# Minibinder mutations against the phosphocarrier protein HPr

The target is HPr, the phosphocarrier protein of the phosphotransferase system, from Bacillota.

Target sequence: MIQFTYTIQDPQGIHARPAGMLVKEAAKFQSKCSVAGNGKTGDLKRIFSLMGMGIKAGMELTVSVEGPDEKEAAAALEAFLKANL

Starting binder sequence: SSGNIELAIVLAFLILLSSDPEELAEELFEEAKEMGLDLEVVLQLMRDGHRLFKRLIRRKAGGPESRRYYRYYDRRQEAAIRRMERLIRREQQ

Predicted complex (target, then binder):
Amino acid sequence: MIQFTYTIQDPQGIHARPAGMLVKEAAKFQSKCSVAGNGKTGDLKRIFSLMGMGIKAGMELTVSVEGPDEKEAAAALEAFLKANL
Amino acid sequence: SSGNIELAIVLAFLILLSSDPEELAEELFEEAKEMGLDLEVVLQLMRDGHRLFKRLIRRKAGGPESRRYYRYYDRRQEAAIRRMERLIRREQQ
């Protein structure tokens, strides 16, 4: 299992376009990809779960990745967050 | 209200990004069922997202080429929506 943290920079938080792109990015990988922040937990592969978290600007997220491709998945997700959120 | 509008737009973008809009509809259906969401509300969100997305595309460009892209994306949204309709109908039986 690989964990990393990321603080959302986008002033609108995880809004429509980056939310859809993030879910699609996570779906490329076999590993389980979960996210936690401010007492809420979500699944990065499931759009209703992710949107239900209501992630806002400045929120620090903990991303957890576990599975056969966890190294690739964690690297891709962190790069996505840095480039898009 | 903003949550429902935002979710509607997200669903429209997911359909746009999908390689297979009908398969995506099946995935959305299964996730909604697992989470206990109202399937009719999910369907309405997909319809709302389609309507809002059509407005966005129409404003971006005019001309014959724009109408071809518009029709392509419109058909993908319709395919996902029709598949969701069928899945919900089967679930009610």

All structures and binding effects described here are computed predictions, and none has been measured.

## Trial 1: V10A

Val10, in the binder's first helix, rests against the target's Ala16, Ile47 and Met51. With alanine here, the design is a better predicted binder and becomes the reference for the next trial.

Ala10 keeps the same partners, while binder Leu11 gains contact with target Ile47, and binder Leu14 with target Val23. The smaller side chain probably lets the helix settle more snugly against HPr.

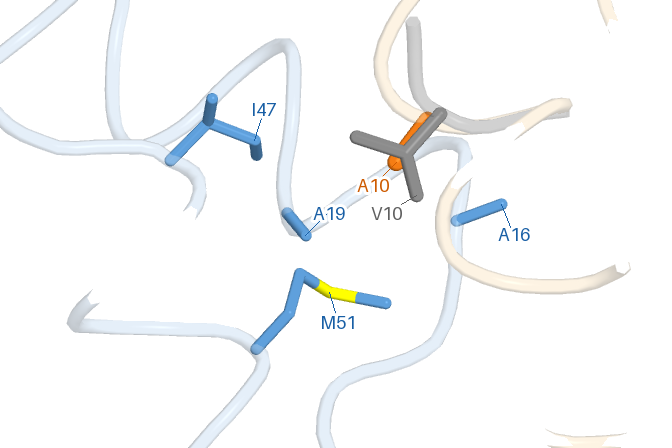
V10A is shown with the old side chain in gray, the new one in orange, and target Ala16, Ala19, Ile47 and Met51 in blue. Only one of the repeated predictions is pictured each time, with dashes for its possible hydrogen bonds; only those that persist from model to model count as bonds in the text.

## Trial 2: R76K

Arg76 lies in the binder's fourth helix and makes no lasting contact with HPr. Replacing it with lysine leaves predicted affinity essentially unchanged, and the reference stays.

Lys76 is also out of contact, although binder Leu11 loses its packing against target Ile47. A swap that preserves charge away from the interface would be expected to matter little.

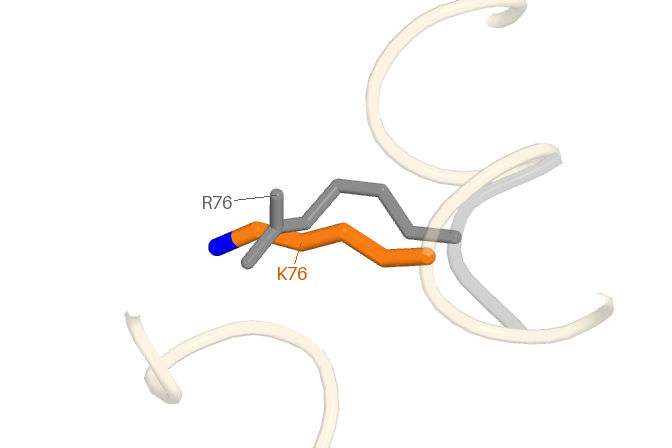
The R76K site has no target residue near enough to be drawn.

## Trial 3: L11T

The binder's Leu11, in the first helix, lies against target Ile47 and Phe48. Predicted affinity falls when it becomes threonine, so leucine is retained.

Thr11 only grazes those residues. Shorter and partly polar, it probably leaves this hydrophobic patch poorly covered.

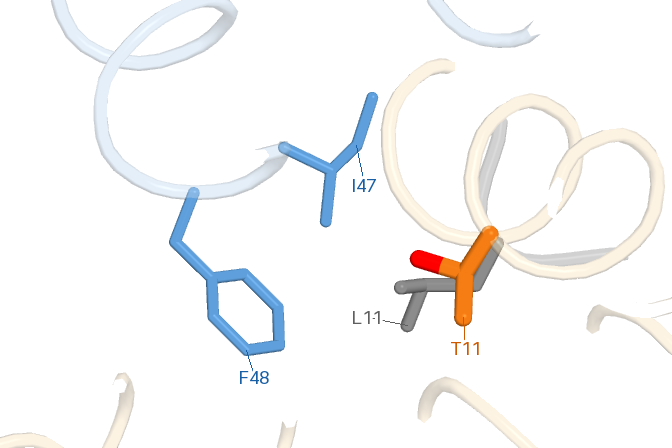
L11T is shown beside target Ile47 and Phe48.

## Trial 4: A32L

Ala32, in the binder's second helix, is in marginal contact with target Phe48. The leucine variant is a poorer predicted binder and is set aside.

Leu32 still only brushes Phe48, and binder Leu11 loses contact with target Ile47. The added bulk may disturb packing between the binder's helices. Trial 2 tolerates the same lost contact, however, so that loss alone is not a sufficient explanation.

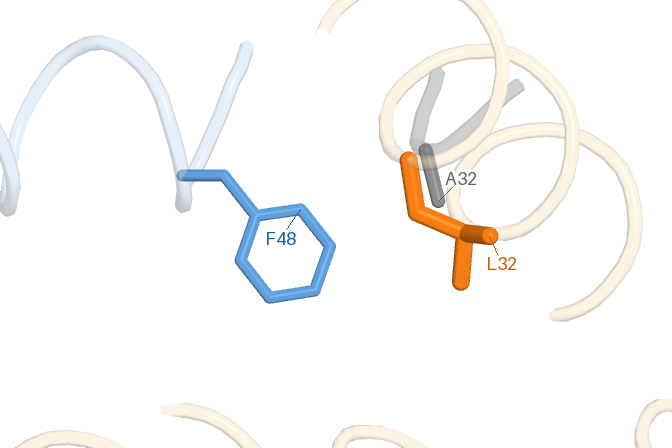
A32L is shown with target Phe48.

## Trial 5: F13W

Phe13, in the binder's first helix, leans on target Arg17. Tryptophan at this position raises predicted affinity, and the reference now carries V10A/F13W.

Trp13 has the same partner, so the contacts alone do not explain the gain. Its larger, electron-rich ring may cover more of the arginine and offer a stronger cation–π interaction.

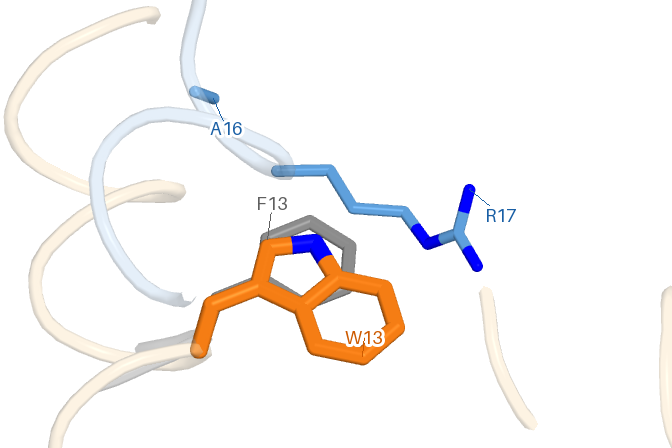
F13W is shown next to target Ala16 and Arg17.

## Trial 6: E31Q

From the binder's second helix, Glu31 lies against target Arg46 and Phe48 and hydrogen-bonds to the backbone of Ile47, Phe48 and Ser49. The glutamine variant is about as good a predicted binder as the reference, which keeps glutamate.

Gln31 preserves the packing and the hydrogen bonds to Ile47 and Phe48, but lacks the one to Ser49. These target residues begin a helix, where exposed backbone NH groups favor an acceptor. Glutamine offers one at the same reach, suggesting that the negative charge is dispensable.

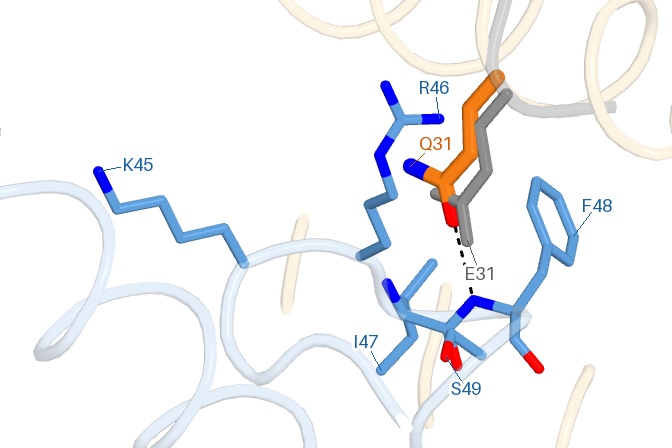
E31Q is shown among target Lys45, Arg46, Ile47, Phe48 and Ser49.

## Trial 7: E6R

In the reference, binder Glu6 in the first helix contacts target His15, Ala16 and Met51 and hydrogen-bonds to the Ala16 backbone. Changing it to arginine lowers predicted affinity, and the mutation is dropped.

Arg6 merely skims target Gln12, Ala16 and Met51, and the hydrogen bond is gone. Ala16 also begins a target helix, whose partial positive charge probably suits a carboxylate better than arginine's hydrogen-bond donors.

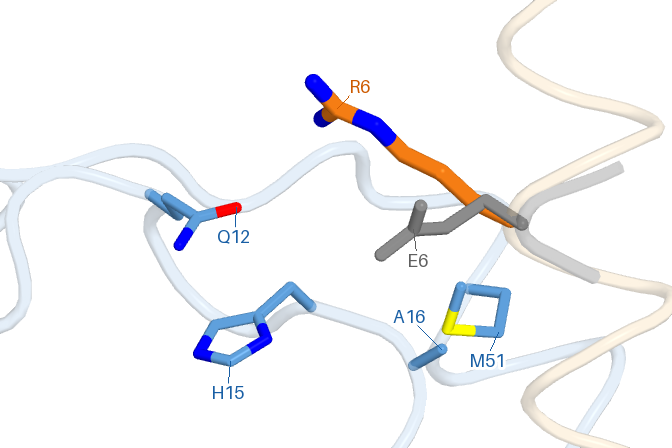
E6R is shown near target Gln12, His15, Ala16 and Met51.

## Trial 8: L37M

Leu37, in the loop after the binder's second helix, is among the side chains surrounding target Phe48. Methionine makes no appreciable difference to predicted affinity and is not adopted.

Met37 still touches Phe48, while binder Leu14 loses contact with target Gly20. The loop seems to accept either of these similarly sized hydrophobic residues.

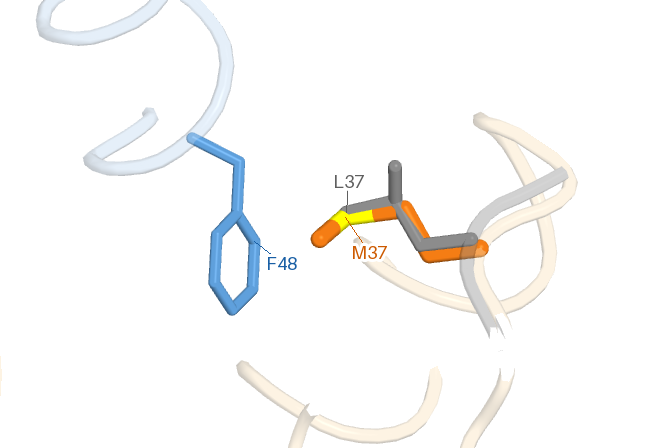
L37M is shown alongside target Phe48.

## Trial 9: A10T

Binder Ala10, introduced in trial 1, sits against target Ala16, Ile47 and Met51. Threonine here gives a poorer predicted binder, so alanine remains.

Thr10 keeps those partners, and binder Leu17 gains contact with target Gly20, but binder Glu6 loses both its packing and its hydrogen bond with Ala16. Threonine is branched like the original valine and may shift the helix, while also placing a hydroxyl in a nonpolar spot.

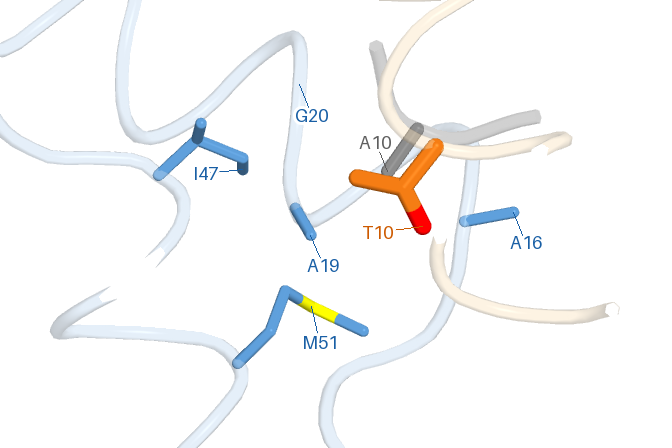
A10T is shown with target Ala16, Ala19, Gly20, Ile47 and Met51.

## Trial 10: E31Y

Tyrosine replaces binder Glu31, which hydrogen-bonds to the target backbone from Ile47 to Ser49. Predicted affinity falls sharply, and the reference is unchanged.

The variant has no reliably predicted binding arrangement, so its contacts cannot be assigned. A rigid ring probably cannot fit where the carboxylate sits or bring its hydroxyl to the same backbone groups.

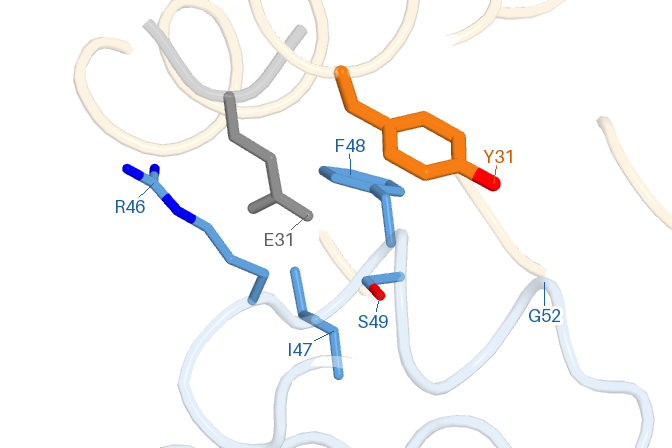
E31Y is shown with target Arg46, Ile47, Phe48, Ser49 and Gly52.

## Trial 11: E31F

Phenylalanine takes the place of binder Glu31, next to target Arg46 and Phe48. The result is a far poorer predicted binder and is not kept.

Its placement on HPr is uncertain. Although a ring could in principle stack with either neighbor, phenylalanine has no side-chain acceptor and would likely leave the target's backbone NH groups unpaired.

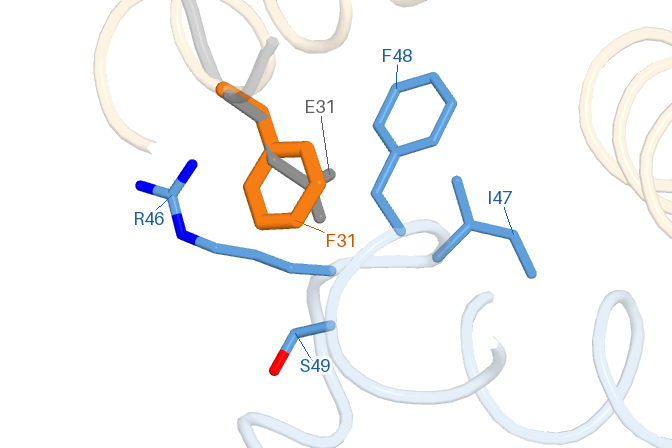
E31F is laid onto the earlier design's pose, beside target Arg46, Ile47, Phe48 and Ser49.

## Trial 12: A10V

This mutation returns binder Ala10, which faces target Ala16, Ile47 and Met51, to valine, now with Trp13 present. Predicted affinity falls steeply, and the reference keeps alanine.

Val10 touches the same residues plus target Ala19, and binder Leu17 reaches target Gly20, but binder Leu11 loses Ile47. Together with trials 1 and 9, this suggests that a branched side chain crowds the site, even when it adds contacts.

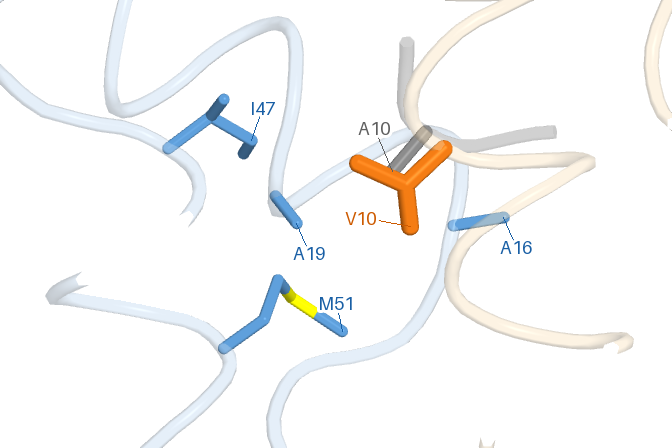
A10V is shown against target Ala16, Ala19, Ile47 and Met51.

## Trial 13: E31I

Binder Glu31, the hydrogen-bonding partner of the target backbone around Phe48, becomes isoleucine. This design is a much poorer predicted binder and is discarded.

No dependable model of the complex emerges. Isoleucine is smaller than the aromatic replacements but cannot accept a hydrogen bond, which suggests that ring bulk is not the only obstacle here.

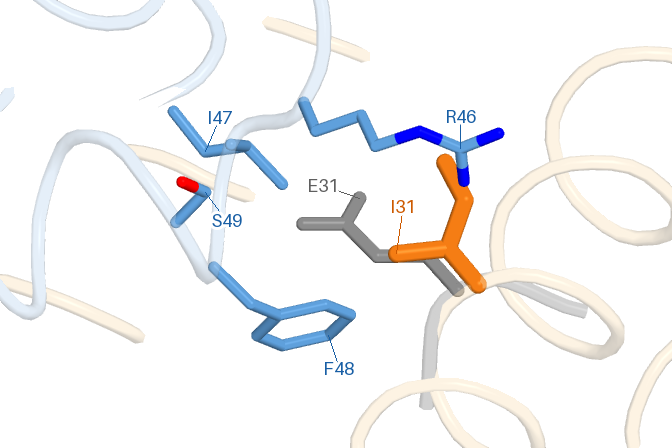
E31I is overlaid on the earlier design's pose, with target Arg46, Ile47, Phe48 and Ser49.

## Trial 14: W13D

The binder's Trp13 lies against target Arg17. Aspartate in its place brings a large fall in predicted affinity, so tryptophan stays.

Asp13 contacts Arg17 and forms a salt bridge with it, but binder Glu6 loses its packing against target His15, Ala16 and Met51. The charge pair apparently cannot replace a broad aromatic surface, and aspartate's low helix propensity may also unsettle this segment.

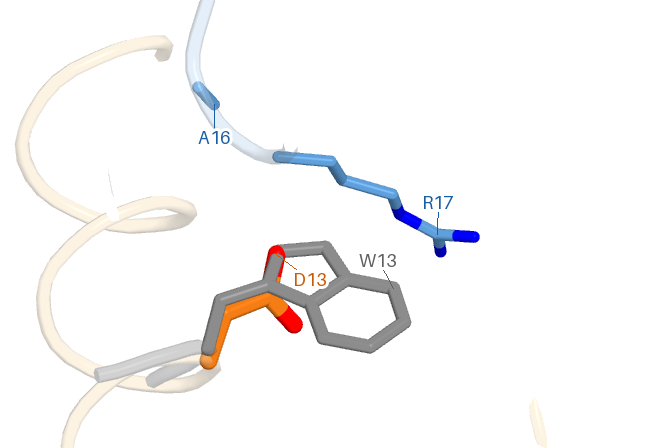
W13D is shown with target Ala16 and Arg17.

## Trial 15: L14E

Leu14, in the binder's first helix, covers target Gly20, Val23 and Ile47. The glutamate variant is a far poorer predicted binder and is not carried forward.

Glu14 touches target Lys24 and Ile47 but leaves Gly20 and Val23, and binder Glu6 loses its packing against Ala16 and Met51. Placing a charge on this nonpolar surface is probably costly, and no salt bridge with Lys24 appears to compensate.

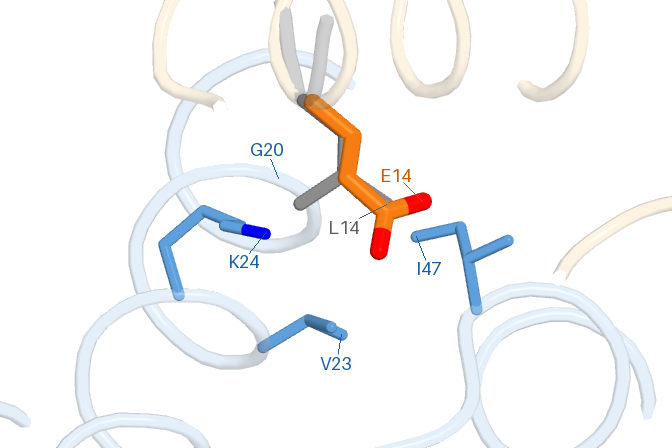
L14E is shown near target Gly20, Val23, Lys24 and Ile47.

## Trial 16: E31R

Arginine is substituted for binder Glu31, which contacts target Arg46 and the backbone just beyond it. Predicted affinity falls markedly, leaving the reference in place.

The way this variant would sit on HPr is unresolved. Arginine likely presents donors to backbone groups that are themselves donors, and brings a positive charge close to Arg46. Of the replacements tried here, only glutamine, with glutamate's shape and an acceptor, is tolerated.

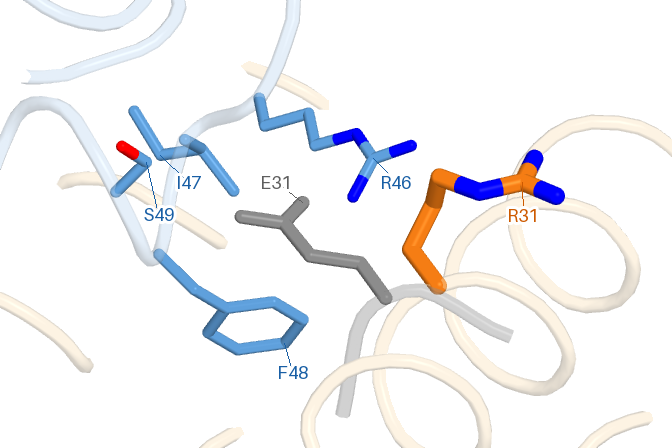
E31R is placed on the earlier design's pose, alongside target Arg46, Ile47, Phe48 and Ser49.

## Trial 17: A32L

Binder Ala32, which just brushes target Phe48, is again changed to leucine, this time in the V10A/F13W reference. The design is a much poorer predicted binder, and alanine is retained.

Leu32 now makes fuller contact with Phe48, but binder Leu11 again loses target Ile47. Crowding is a plausible cause in both trials, though the contacts do not explain why the penalty is larger here.

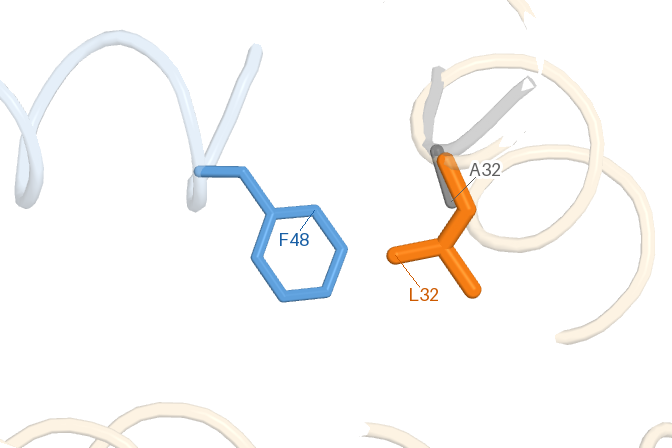
A32L is shown facing target Phe48.

## Trial 18: L11F

Binder Leu11, in contact with target Ile47 and Phe48, becomes phenylalanine. Predicted affinity falls by a wide margin, and the mutation is not kept.

Phe11 retains both partners, and binder Ala32 gains contact with Phe48. However, binder Glu6 loses its packing against Ala16 and Met51, and binder Leu14 loses Gly20. The ring may lever the first helix out of position. Given the threonine result, this site seems to need a hydrophobic residue of intermediate size.

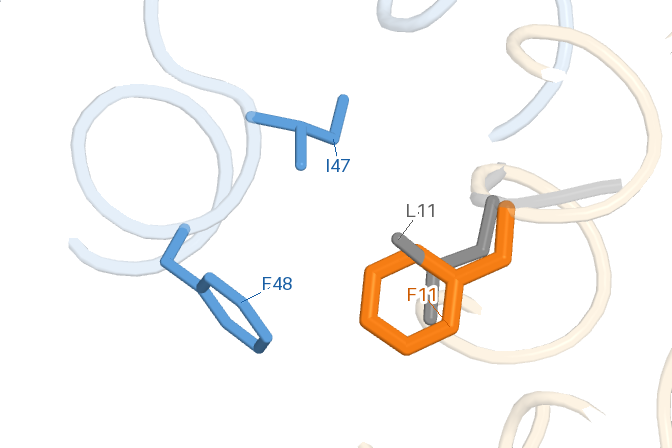
L11F is shown with target Ile47 and Phe48.

## Trial 19: I9L

Ile9, in the binder's first helix, rests on target Ala16. Predicted affinity rises with leucine, and this variant becomes the reference.

Leu9 only grazes Ala16, so its direct contact does not account for the gain. Leucine favors helices more than isoleucine does and may steady this segment.

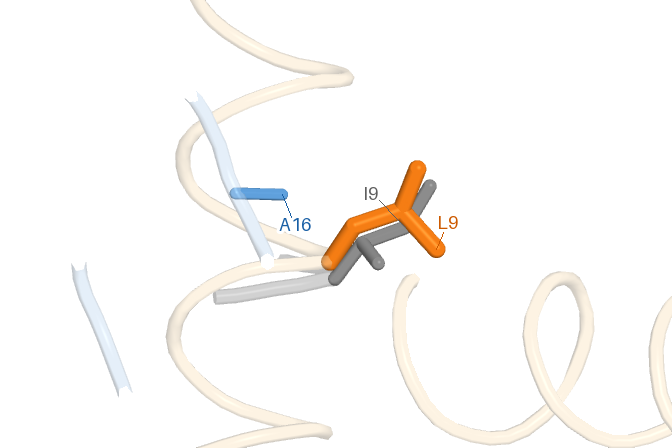
I9L is shown beside target Ala16.

## The final design: I9L/V10A/F13W

The best design overall carries I9L/V10A/F13W, all in the first helix. It is a far better predicted binder than the starting design, and its interface is modelled with confidence.

Final binder sequence: SSGNIELALALAWLILLSSDPEELAEELFEEAKEMGLDLEVVLQLMRDGHRLFKRLIRRKAGGPESRRYYRYYDRRQEAAIRRMERLIRREQQ

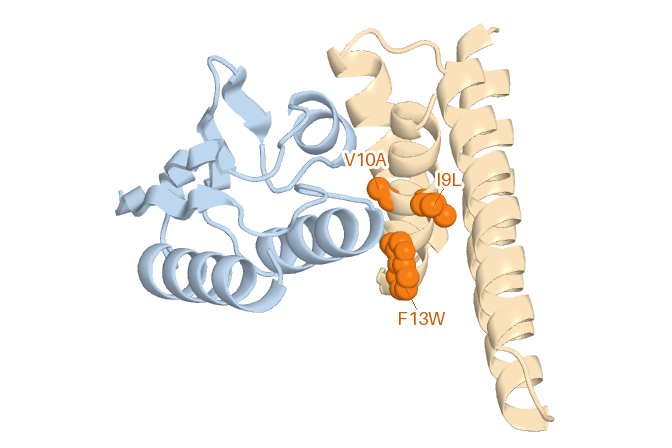
The final complex is shown with the target in pale blue, the binder in pale orange, and side chains that differ from the start as orange spheres.

## What HPr wants from a binder

The predictions favor a close-fitting hydrophobic surface over target Ile47, Phe48 and Met51. Binder Leu7, Leu11, Leu28, Met35, Leu37 and Val42 surround Phe48, and Leu14 covers Gly20, Val23 and Ile47. Size matters: alanine is preferred at binder positions 10 and 32 and leucine at 11, while 37 accepts leucine or methionine. Position 13 favors a large aromatic ring against target Arg17 and Ala16, and position 9 prefers leucine to isoleucine despite little contact.

They also favor hydrogen-bond acceptors where the target's helices begin: glutamate at binder position 6 for the Ala16 backbone, and glutamate or glutamine at 31 for the backbone around Phe48. Binder Glu34 forms a salt bridge with target Arg46, and binder Leu17 contacts Met21 and Lys24, but neither position is varied here.

The changes to avoid, according to these predictions, are branched residues at binder position 10, extra bulk at 11 or 32, a small polar residue at 11, acidic residues at 13 or 14, arginine at 6 or 31, and aromatic or aliphatic residues at 31.